# Substitutions in an antibody Fv against a cysteine-rich CPXCG protein

The target was a cysteine-rich CPXCG protein from Schleiferiaceae: MEEFFFNCPYCYASVSILTEPLPGHYHYIEDCEVCCRPITLRYTVVLSPGGEVRILHFTATTDDEL

The starting Fv, numbered sequentially along each chain: VH: QVQLVQSGAEVKKPGSSVKVSCKASGGTLSSSAISWVRQAPGQGLEWMGWIRIKYGITNYAQKFQGRVIITADESSNTAYMELNSLKSEDTAVYYCAKLTPVIVSDSQYQFTLVMDIWGQGTMVTVSS VL: DIVLTQTPLSLPVSLGDQASISCRSSQSPLPGYISGLVHWYLQKPGQSPKLLIYKASDRFSGVPDRFSGSGSGTDFTLKISRVEAEDLGVYFCSQMGPPGDITFGAGTKLELK

Here is the predicted structure of the unmutated complex.
């Protein structure tokens, strides 16, 4: 599990999620730890040749954004 | 370009309240935030709080928590700042400003906030 | 809370001088609050503040190239290569802190000797 920081699209607070080190595409809802509003998260996990976990194409959107 | 126009100067007695308006023209604020900043005569800038107009989410500076109420009317593209229990120390120019996120790092999806458009200011004088 | 310490508080200059203004943040660099997040505003006499430099070094639209910003970690600097009369006023640094709070430095008054 790796901590990944981003800003909430609702309240602008700096927040984080714990990301799986397993490669794949992720799409789920996580409530903001500050304002409690539902954030839609999308990102891709890849492993670099050195075995480092990288997050690609990360987006955090509100419920009225597509 | 968005412009912010604030309500006119006010003279208030101690213990009263003031409500300053900030209307946007030339664009919408629905996806933005409005920040309020005051400046006492000869003093620096003091952040009071902001509101996300679309969501009604507010963030108040600790100093003003319990005395300030920031609201918005999305349909009129207007934000409001109300300061209660006025004291002479509240004599200041009150500014509204558009609070705009700017991306710092896309590897962590981090942004910071800037005030890129400011209203003309509203002088509030509190005197007995 | 973040404290932004500006030095000097008053900077007397002659026109054509180079000027340098410092802003030091009490916040250690963190993933959400790293260096490059300090912004600079100029308030000319009788006017509203205006954004001058953002993200430590990026000039806002219409800002002349005699203004430059730099810095990393907790230390940031605004420089004016050749002060003009229109540059006089008070310079404020600003930074976003948790959970989205905004802090201003006390200001540096750039004024004629």
């Amino acid at each position: 599990m790796e901590e990944f920081f981003f800003n909430c699209p609702y309240c602008y607070a700096s927040v984080s999620i714990l990301t799986e080190p397993l490669p794949g595409h992720y799409h789920y809802i996580e409530d903001c730890e500050v304002c409690c509003r539902p954030i839609t998260l999308r990102y891709t996990v890849v492993l670099s040749p050195g075995g480092e976990v990288r997050i690609l194409h990360f987006t955090a959107t509100t419920d009225d954004e597509l | 370009q968005v412009q912010l126009v604030q309500s006119g100067a006010e003279v208030k007695k101690p213990g009263s309240s003031v409500k300053v308006s900030c209307k946007a023209s030339g664009g919408t604020l629905s996806s933005s935030a409005i920040s309020w900043v005051r400046q006492a005569p000869g003093q620096g800038l003091e952040w009071m709080g902001w509101i996300r107009i679309k969501y009604g989410i507010t963030n108040y500076a600790q100093k003003f928590q319990g005395r300030v109420i920031i609201t918005a009317d999305e349909s009129s593209n207007t934000a409001y700042m109300e300061l209660n229990s006025l004291k002479s120390e509240d004599t200041a120019v009150y500014y509204c400003a558009k609070l705009t996120p700017v991306i710092v790092s896309d590897s962590q999806y981090q942004f910071t906030l800037v005030m890129d458009i400011w209203g003309q200011g509203t002088m509030v004088t509190v005197s007995s | 809370d973040i404290v932004l310490t500006q030095t000097p508080l008053s900077l007397p200059v002659s026109l054509g001088d180079q000027a340098s203004i410092s802003c030091r943040s009490s916040q250690s660099p963190l993933p959400g609050y790293i260096s490059g997040l300090v912004h600079w505003y100029l308030q000319k006499p009788g006017q509203s503040p205006k954004l001058l430099i953002y993200k430590a070094s990026d000039r806002f639209s219409g800002v002349p190239d005699r203004f430059s910003g730099s810095g990393s970690g907790t230390d940031f600097t605004l420089k004016i290569s050749r002060v003009e009369a229109e540059d006089l006023g008070v310079y404020f640094c600003s930074q976003m802190g948790p959970p989205g709070d905004i802090t201003f430095g006390a200001g540096t008054k750039l004024e004629l000797k």

Every structure and binding outcome here came from computation, with nothing measured experimentally.

## Round 1: heavy-chain K to R at position 54

Changing K to R in CDR-H2 was predicted to leave binding about the same, so the starting design stayed. Both residues packed against target D64 and formed a salt bridge with it, suggesting that either long, positively charged side chain suited this acidic partner.

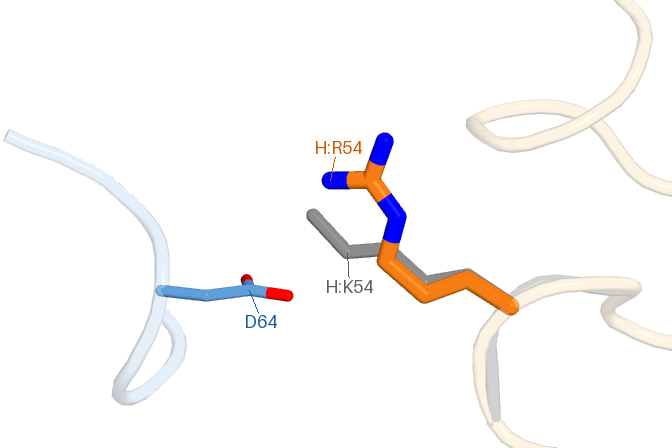
Heavy-chain K to R at position 54 beside target D64, with the old side chain gray, the new one orange and the target blue. The close-ups each come from a single predicted structure, whose polar contacts are dashed; some don't hold up in repeat predictions, and the text doesn't count them.

## Round 2: heavy-chain Y to N at position 55, P to Y at 101 and Q to L at 108

Together, these substitutions were expected to reduce affinity and were dropped. Heavy-chain Y55 had lain against target Y10, R37 and T62, hydrogen bonding to T62, D64 and, through its backbone, R37. In CDR-H3, P101 had grazed target Y12 and Q108 had rested on target F4. The variant could not be placed reliably. Losing tyrosine's ring and reach may have hurt, but no substitution was tested alone.

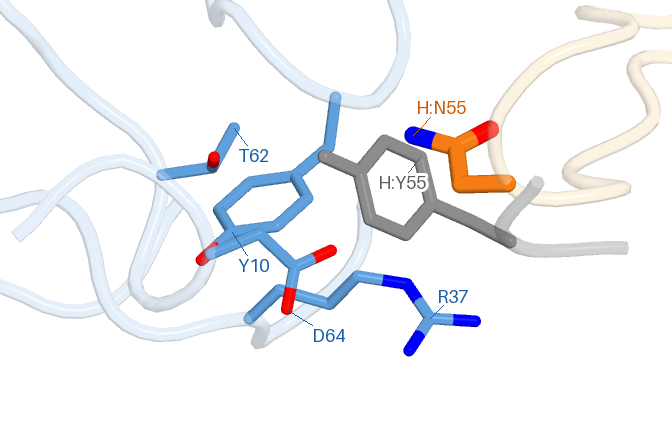
Heavy-chain Y to N at position 55, with target Y10, R37, T62 and D64.

## Round 3: heavy-chain A to W at position 33; light-chain P to Y at 31 and M to Q at 96

This combination was inferior by the score to the starting design and was discarded. Heavy-chain A33 had brushed target Y12, while light-chain P31 had packed against target F5 and light-chain M96 had skimmed target N7. Putting large rings in place of small residues might have crowded the interface, though the modelled complex was too uncertain to tell.

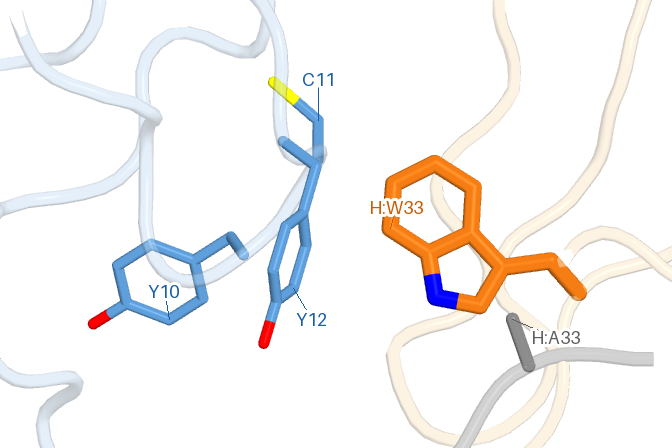
Heavy-chain A to W at position 33, with target Y10, C11 and Y12.

## Round 4: heavy-chain L to W at position 113

Replacing L with W in CDR-H3 was predicted to diminish binding sharply, and leucine stayed. It had packed against target Y12, whereas the tryptophan variant gave no dependable binding geometry. Both residues are hydrophobic, so the likely problem was fitting a broad, rigid indole into leucine's space.

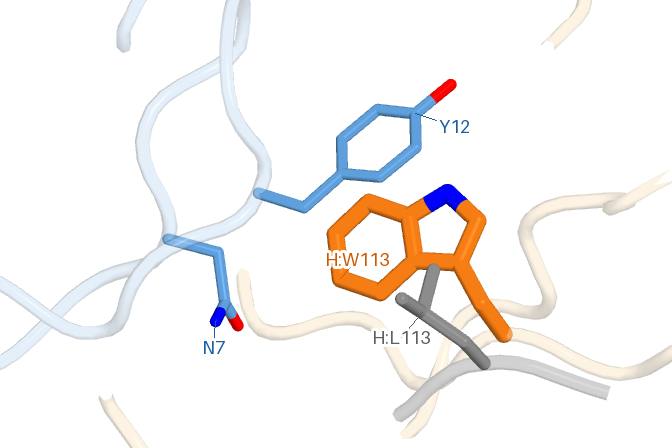
Heavy-chain L to W at position 113, with target N7 and Y12.

## Round 5: light-chain P to L at position 98

Changing P to L in CDR-L3 was predicted to boost binding, and this became the best design so far. Proline had made no stable target contact, but leucine formed a backbone-to-backbone hydrogen bond with target S14, a strand residue. Heavy-chain P101 also settled against target Y12.

Proline lacks an amide hydrogen and restricts backbone shape. Removing it plausibly let the loop pair with the strand, so the benefit may have owed little to leucine's side chain.

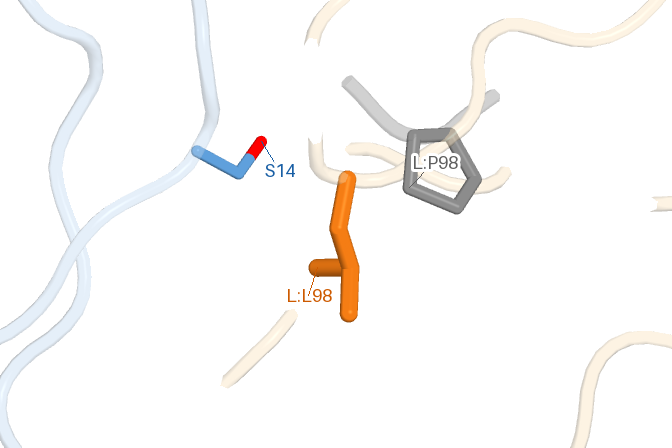
Light-chain P to L at position 98, with target S14.

## Round 6: heavy-chain Q to H at position 110 and F to E at 111; light-chain S to T at 35

These substitutions were expected to reduce affinity greatly relative to the round 5 design and were rejected. Heavy-chain H110 still packed against target F5 but lacked glutamine's hydrogen bond to that residue's backbone. Heavy-chain E111 kept the backbone hydrogen bond to target N7 but lost phenylalanine's packing on N7 and Y12. Light-chain T35 lost serine's faint contacts with target N7 and S14.

Elsewhere in the heavy chain, I57 left target C11 and K54 gained packing on target D64. Trading an aromatic ring for a charge was a plausible cause of the decline, though it was not isolated.

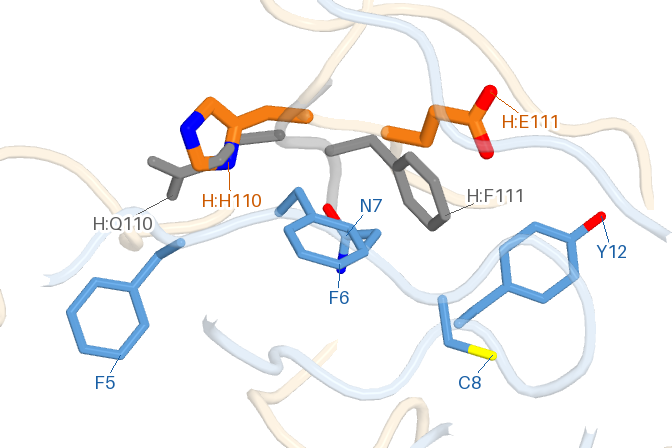
Heavy-chain F to E at position 111 and Q to H at 110, with target F5, F6, N7, C8 and Y12.

## Round 7: light-chain Y to N at position 33

With N replacing Y in CDR-L1, the design was inferior by the score, so tyrosine was retained. Its ring had covered target F5 and S14, while asparagine made no lasting contact. The short, polar side chain probably could not cover that strand surface, and added packing between heavy-chain K54 and target D64 did not compensate.

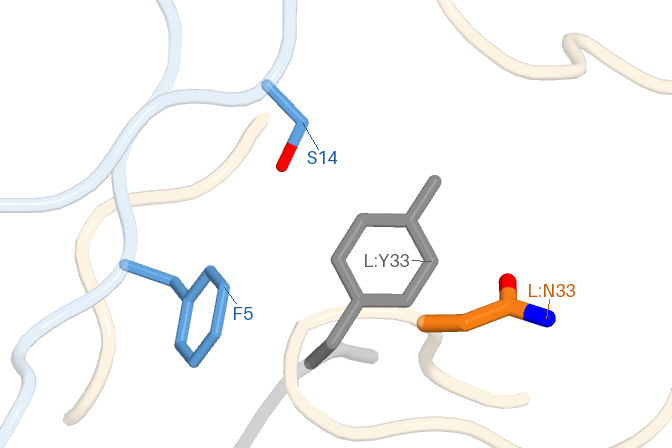
Light-chain Y to N at position 33, with target F5 and S14.

## Round 8: heavy-chain Q to Y at position 110

Substituting Y for Q was predicted to diminish binding severely and was not kept. Tyrosine packed against target F5 and F6 but lost the hydrogen bond to the F5 backbone. Other contacts appeared: heavy-chain K54 packed on target D64, light-chain P31 on target F5, and the light-chain G32 backbone hydrogen bonded to target S14.

These contacts did not readily explain so large a decline. A bulky ring may have fitted poorly against the strand despite touching more of it.

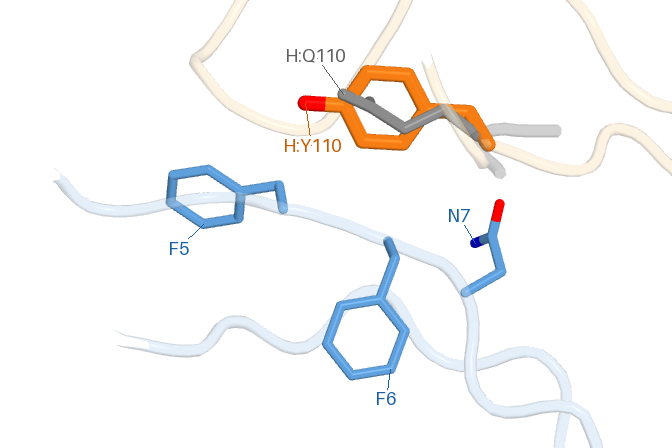
Heavy-chain Q to Y at position 110, with target F5, F6 and N7.

## Round 9: heavy-chain Y to H at position 55 and Q to L at 110; light-chain D to P at 101

This set was far inferior by the score, leaving the round 5 design in place. No trustworthy arrangement of the complex emerged. Histidine might not have reached target T62 and D64 as heavy-chain Y55 had, and leucine could not reproduce heavy-chain Q110's hydrogen bond to target F5. Light-chain D101 had no regular target contact, but proline could have reshaped CDR-L3. These possibilities could not be separated.

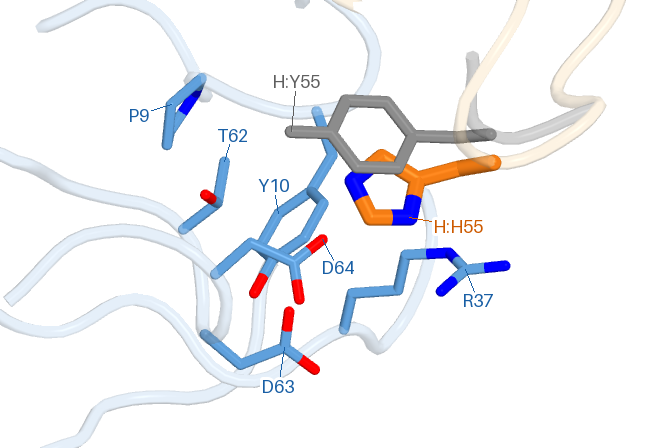
Heavy-chain Y to H at position 55, with target P9, Y10, R37, T62, D63 and D64.

## Round 10: heavy-chain S to D at position 32 and Q to L at 110; light-chain P to L at 99

Together, these changes were expected to enhance affinity, and all entered the best design so far. Heavy-chain L110 packed against target F6, giving up glutamine's packing and hydrogen bond at target F5. Light-chain L99 lightly touched target C11, A13 and V34, where proline had brushed only A13. Heavy-chain D32, like serine, merely grazed target Y12. Heavy-chain I57 and P101 lost their packing on target C11 and Y12, respectively.

The leucines may have suited these nonpolar surfaces, though neither could be credited alone. Evidently the F5 hydrogen bond was dispensable here, and L110 was unlikely to explain round 9 by itself.

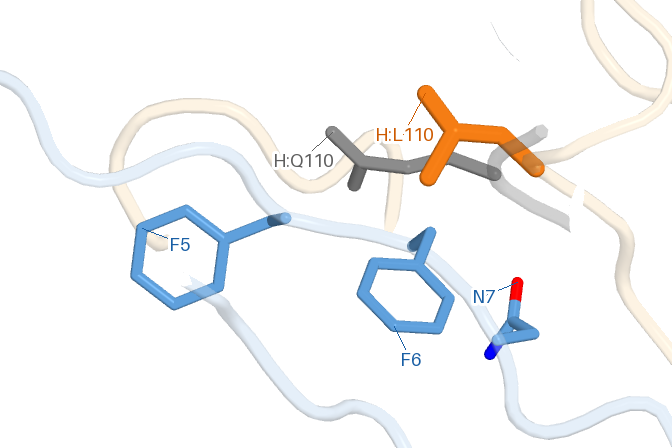
Heavy-chain Q to L at position 110, with target F5, F6 and N7.

## Round 11: heavy-chain D to S at position 32, I to V at 53 and V to I at 114

Predicted binding was essentially unchanged by these substitutions, so the round 10 design stood. Restoring serine removed a marginal contact with target Y12, and the conservative swaps at positions 53 and 114 involved no steady contacts. This suggested that heavy-chain D32 had contributed little.

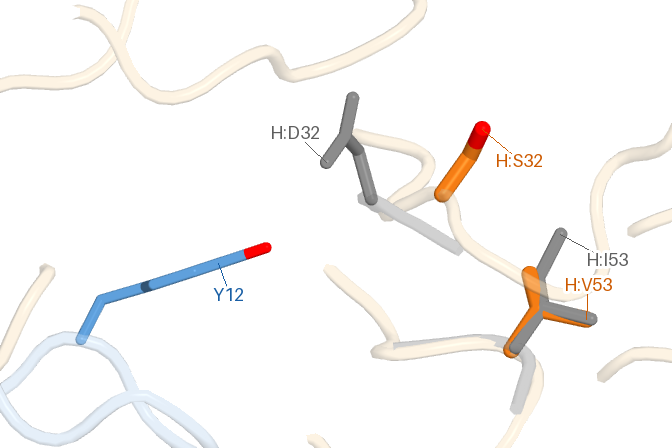
Heavy-chain D to S at position 32 and I to V at 53, with target Y12.

## Round 12: heavy-chain L to I at position 29

Exchanging L for I in CDR-H1 was comparable by the score and was not adopted. Neither isomer engaged the target consistently, and their similar size and hydrophobicity probably preserved the loop.

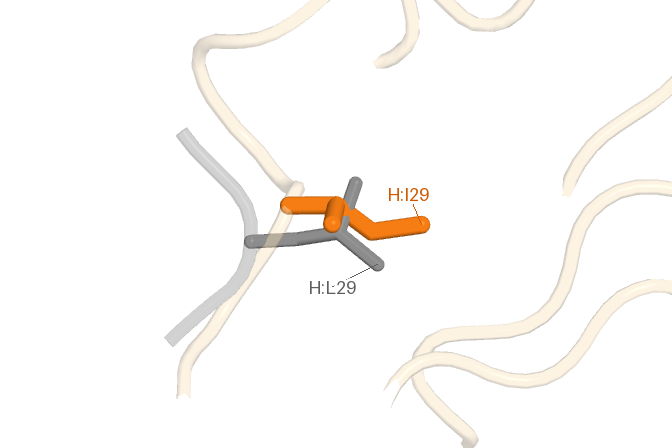
Heavy-chain L to I at position 29, with no target residue near enough to draw.

## Round 13: heavy-chain R to K at position 52

Changing R to K in CDR-H2 was expected to reduce affinity, so arginine remained. It had hydrogen bonded to target Y12 and the backbones of target P9 and Y10. Lysine kept the P9 bond and packing on Y12 but lost the other bonds. Since the charge was preserved, arginine's advantage probably lay in its flat guanidinium group, which donates hydrogen bonds in several directions.

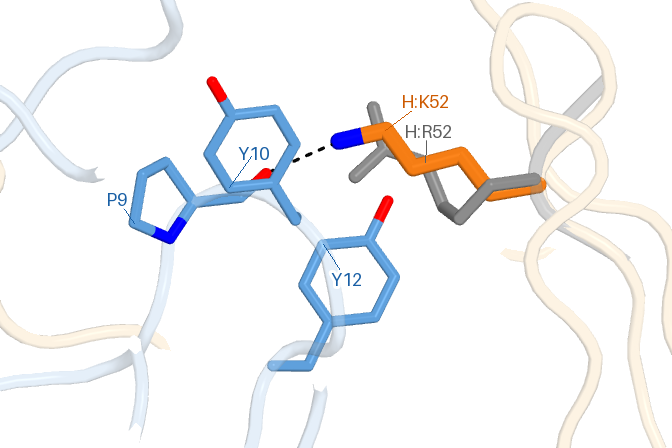
Heavy-chain R to K at position 52, with target P9, Y10 and Y12.

## Round 14: heavy-chain L to I at position 29, D to S at 32 and D to E at 106

This combination was expected to leave affinity much as it was and was not carried forward. Positions 29 and 106 had no persistent target contacts before or after. Losing heavy-chain D32's light touch on target Y12 again appeared to cost little.

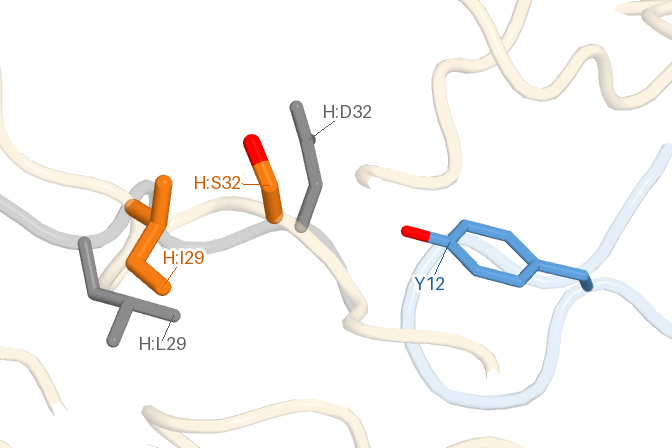
Heavy-chain D to S at position 32 and L to I at 29, with target Y12.

## Round 15: heavy-chain V to I at position 114

On its own, V to I made no clear difference to predicted binding, and valine stayed. Neither residue held a target contact, so the extra carbon apparently had nothing there to pack against.

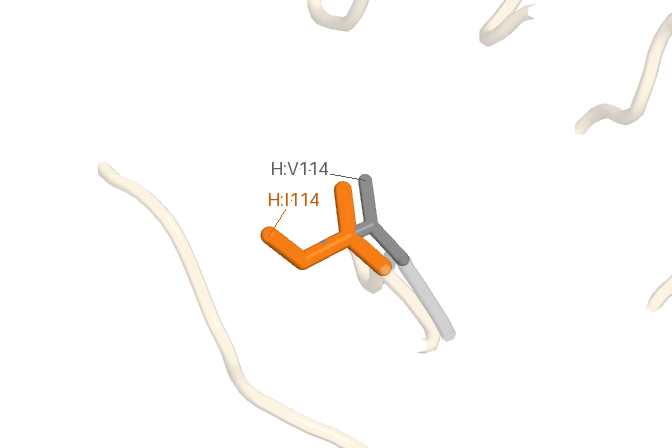
Heavy-chain V to I at position 114, with no target residue within drawing range.

## Round 16: heavy-chain S to G at position 107

The S to G variant was level by the score with the best design so far and did not replace it. This CDR-H3 position made no stable target contact in either form, and any added flexibility seemed to be tolerated.

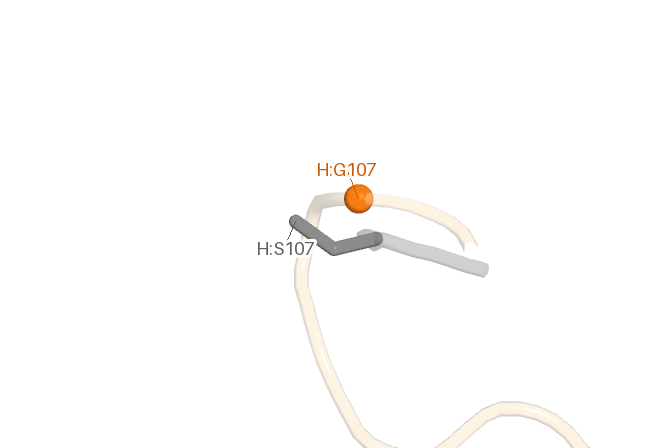
Heavy-chain S to G at position 107, with no target residue close enough to show.

## Round 17: heavy-chain P to L at position 101 and Y to N at 109; light-chain L to F at 99

These substitutions were predicted to diminish binding and were set aside. Heavy-chain N109 kept the backbone pairing with target N7 and contact with target F58, but lost tyrosine's packing on target F4 and F6. Heavy-chain L101 packed more fully on target Y12. Light-chain F99 packed on target V34 but no longer brushed C11 or A13. Lost aromatic packing may have outweighed the gains, although no variant isolated it.

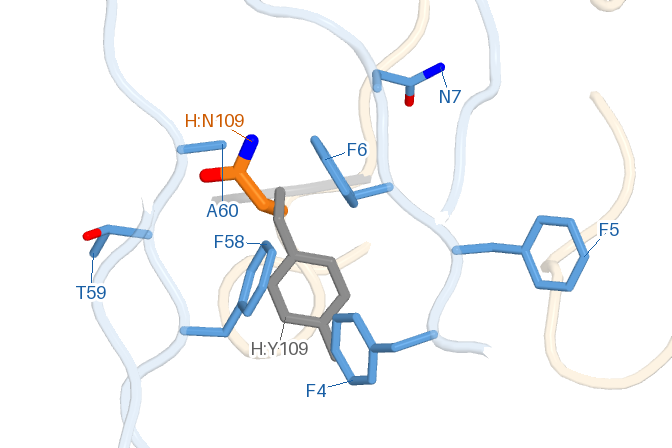
Heavy-chain Y to N at position 109, with target F4, F5, F6, N7 and F58.

## The final design

The round 10 design was the best overall, far superior by the score to the start, with a moderately confident predicted interface. It carried heavy-chain S to D at position 32 and Q to L at 110, plus light-chain P to L at positions 98 and 99.

Its sequence was: VH: QVQLVQSGAEVKKPGSSVKVSCKASGGTLSSDAISWVRQAPGQGLEWMGWIRIKYGITNYAQKFQGRVIITADESSNTAYMELNSLKSEDTAVYYCAKLTPVIVSDSQYLFTLVMDIWGQGTMVTVSS VL: DIVLTQTPLSLPVSLGDQASISCRSSQSPLPGYISGLVHWYLQKPGQSPKLLIYKASDRFSGVPDRFSGSGSGTDFTLKISRVEAEDLGVYFCSQMGLLGDITFGAGTKLELK

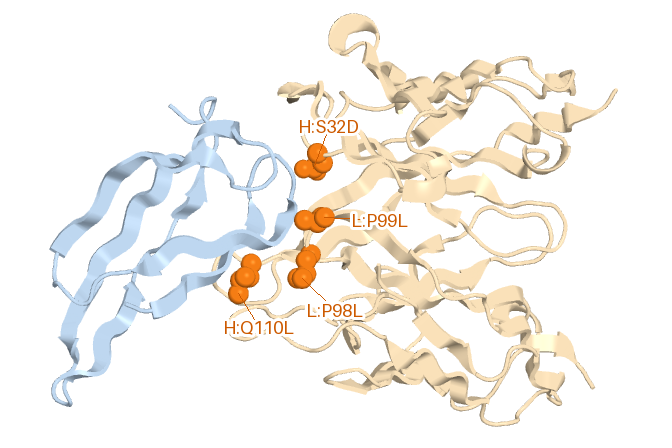
The whole final complex, with the target pale blue, the binder pale orange and side chains differing from the start as orange spheres.

## What this target wanted from a binder

The predictions favored aromatic and aliphatic packing anchored by backbone hydrogen bonds. In the heavy chain, Y109 and L110 covered the target patch of F4, F6 and F58, while the backbones of Y109 and F111 bonded to target N7. Heavy-chain W50, F111 and L113 surrounded target Y12, and arginine at 52 bonded to it and the neighbouring loop. Tyrosine at heavy-chain 55 spanned target Y10, T62 and D64, with either K or R at 54 supplying the salt bridge.

In the light chain, the models favored tyrosine at 33 and leucine over proline at 98, where the backbone paired with target S14. Leucine at 99 belonged to a favored combination.

The clearest things to avoid were large rings at heavy-chain 110 and 113, lysine at heavy-chain 52 and asparagine at light-chain 33. Replacing the aromatics at heavy-chain 55, 109 or 111 was also disfavored, though tested only in combinations. Conservative substitutions away from the interface offered no predicted gain.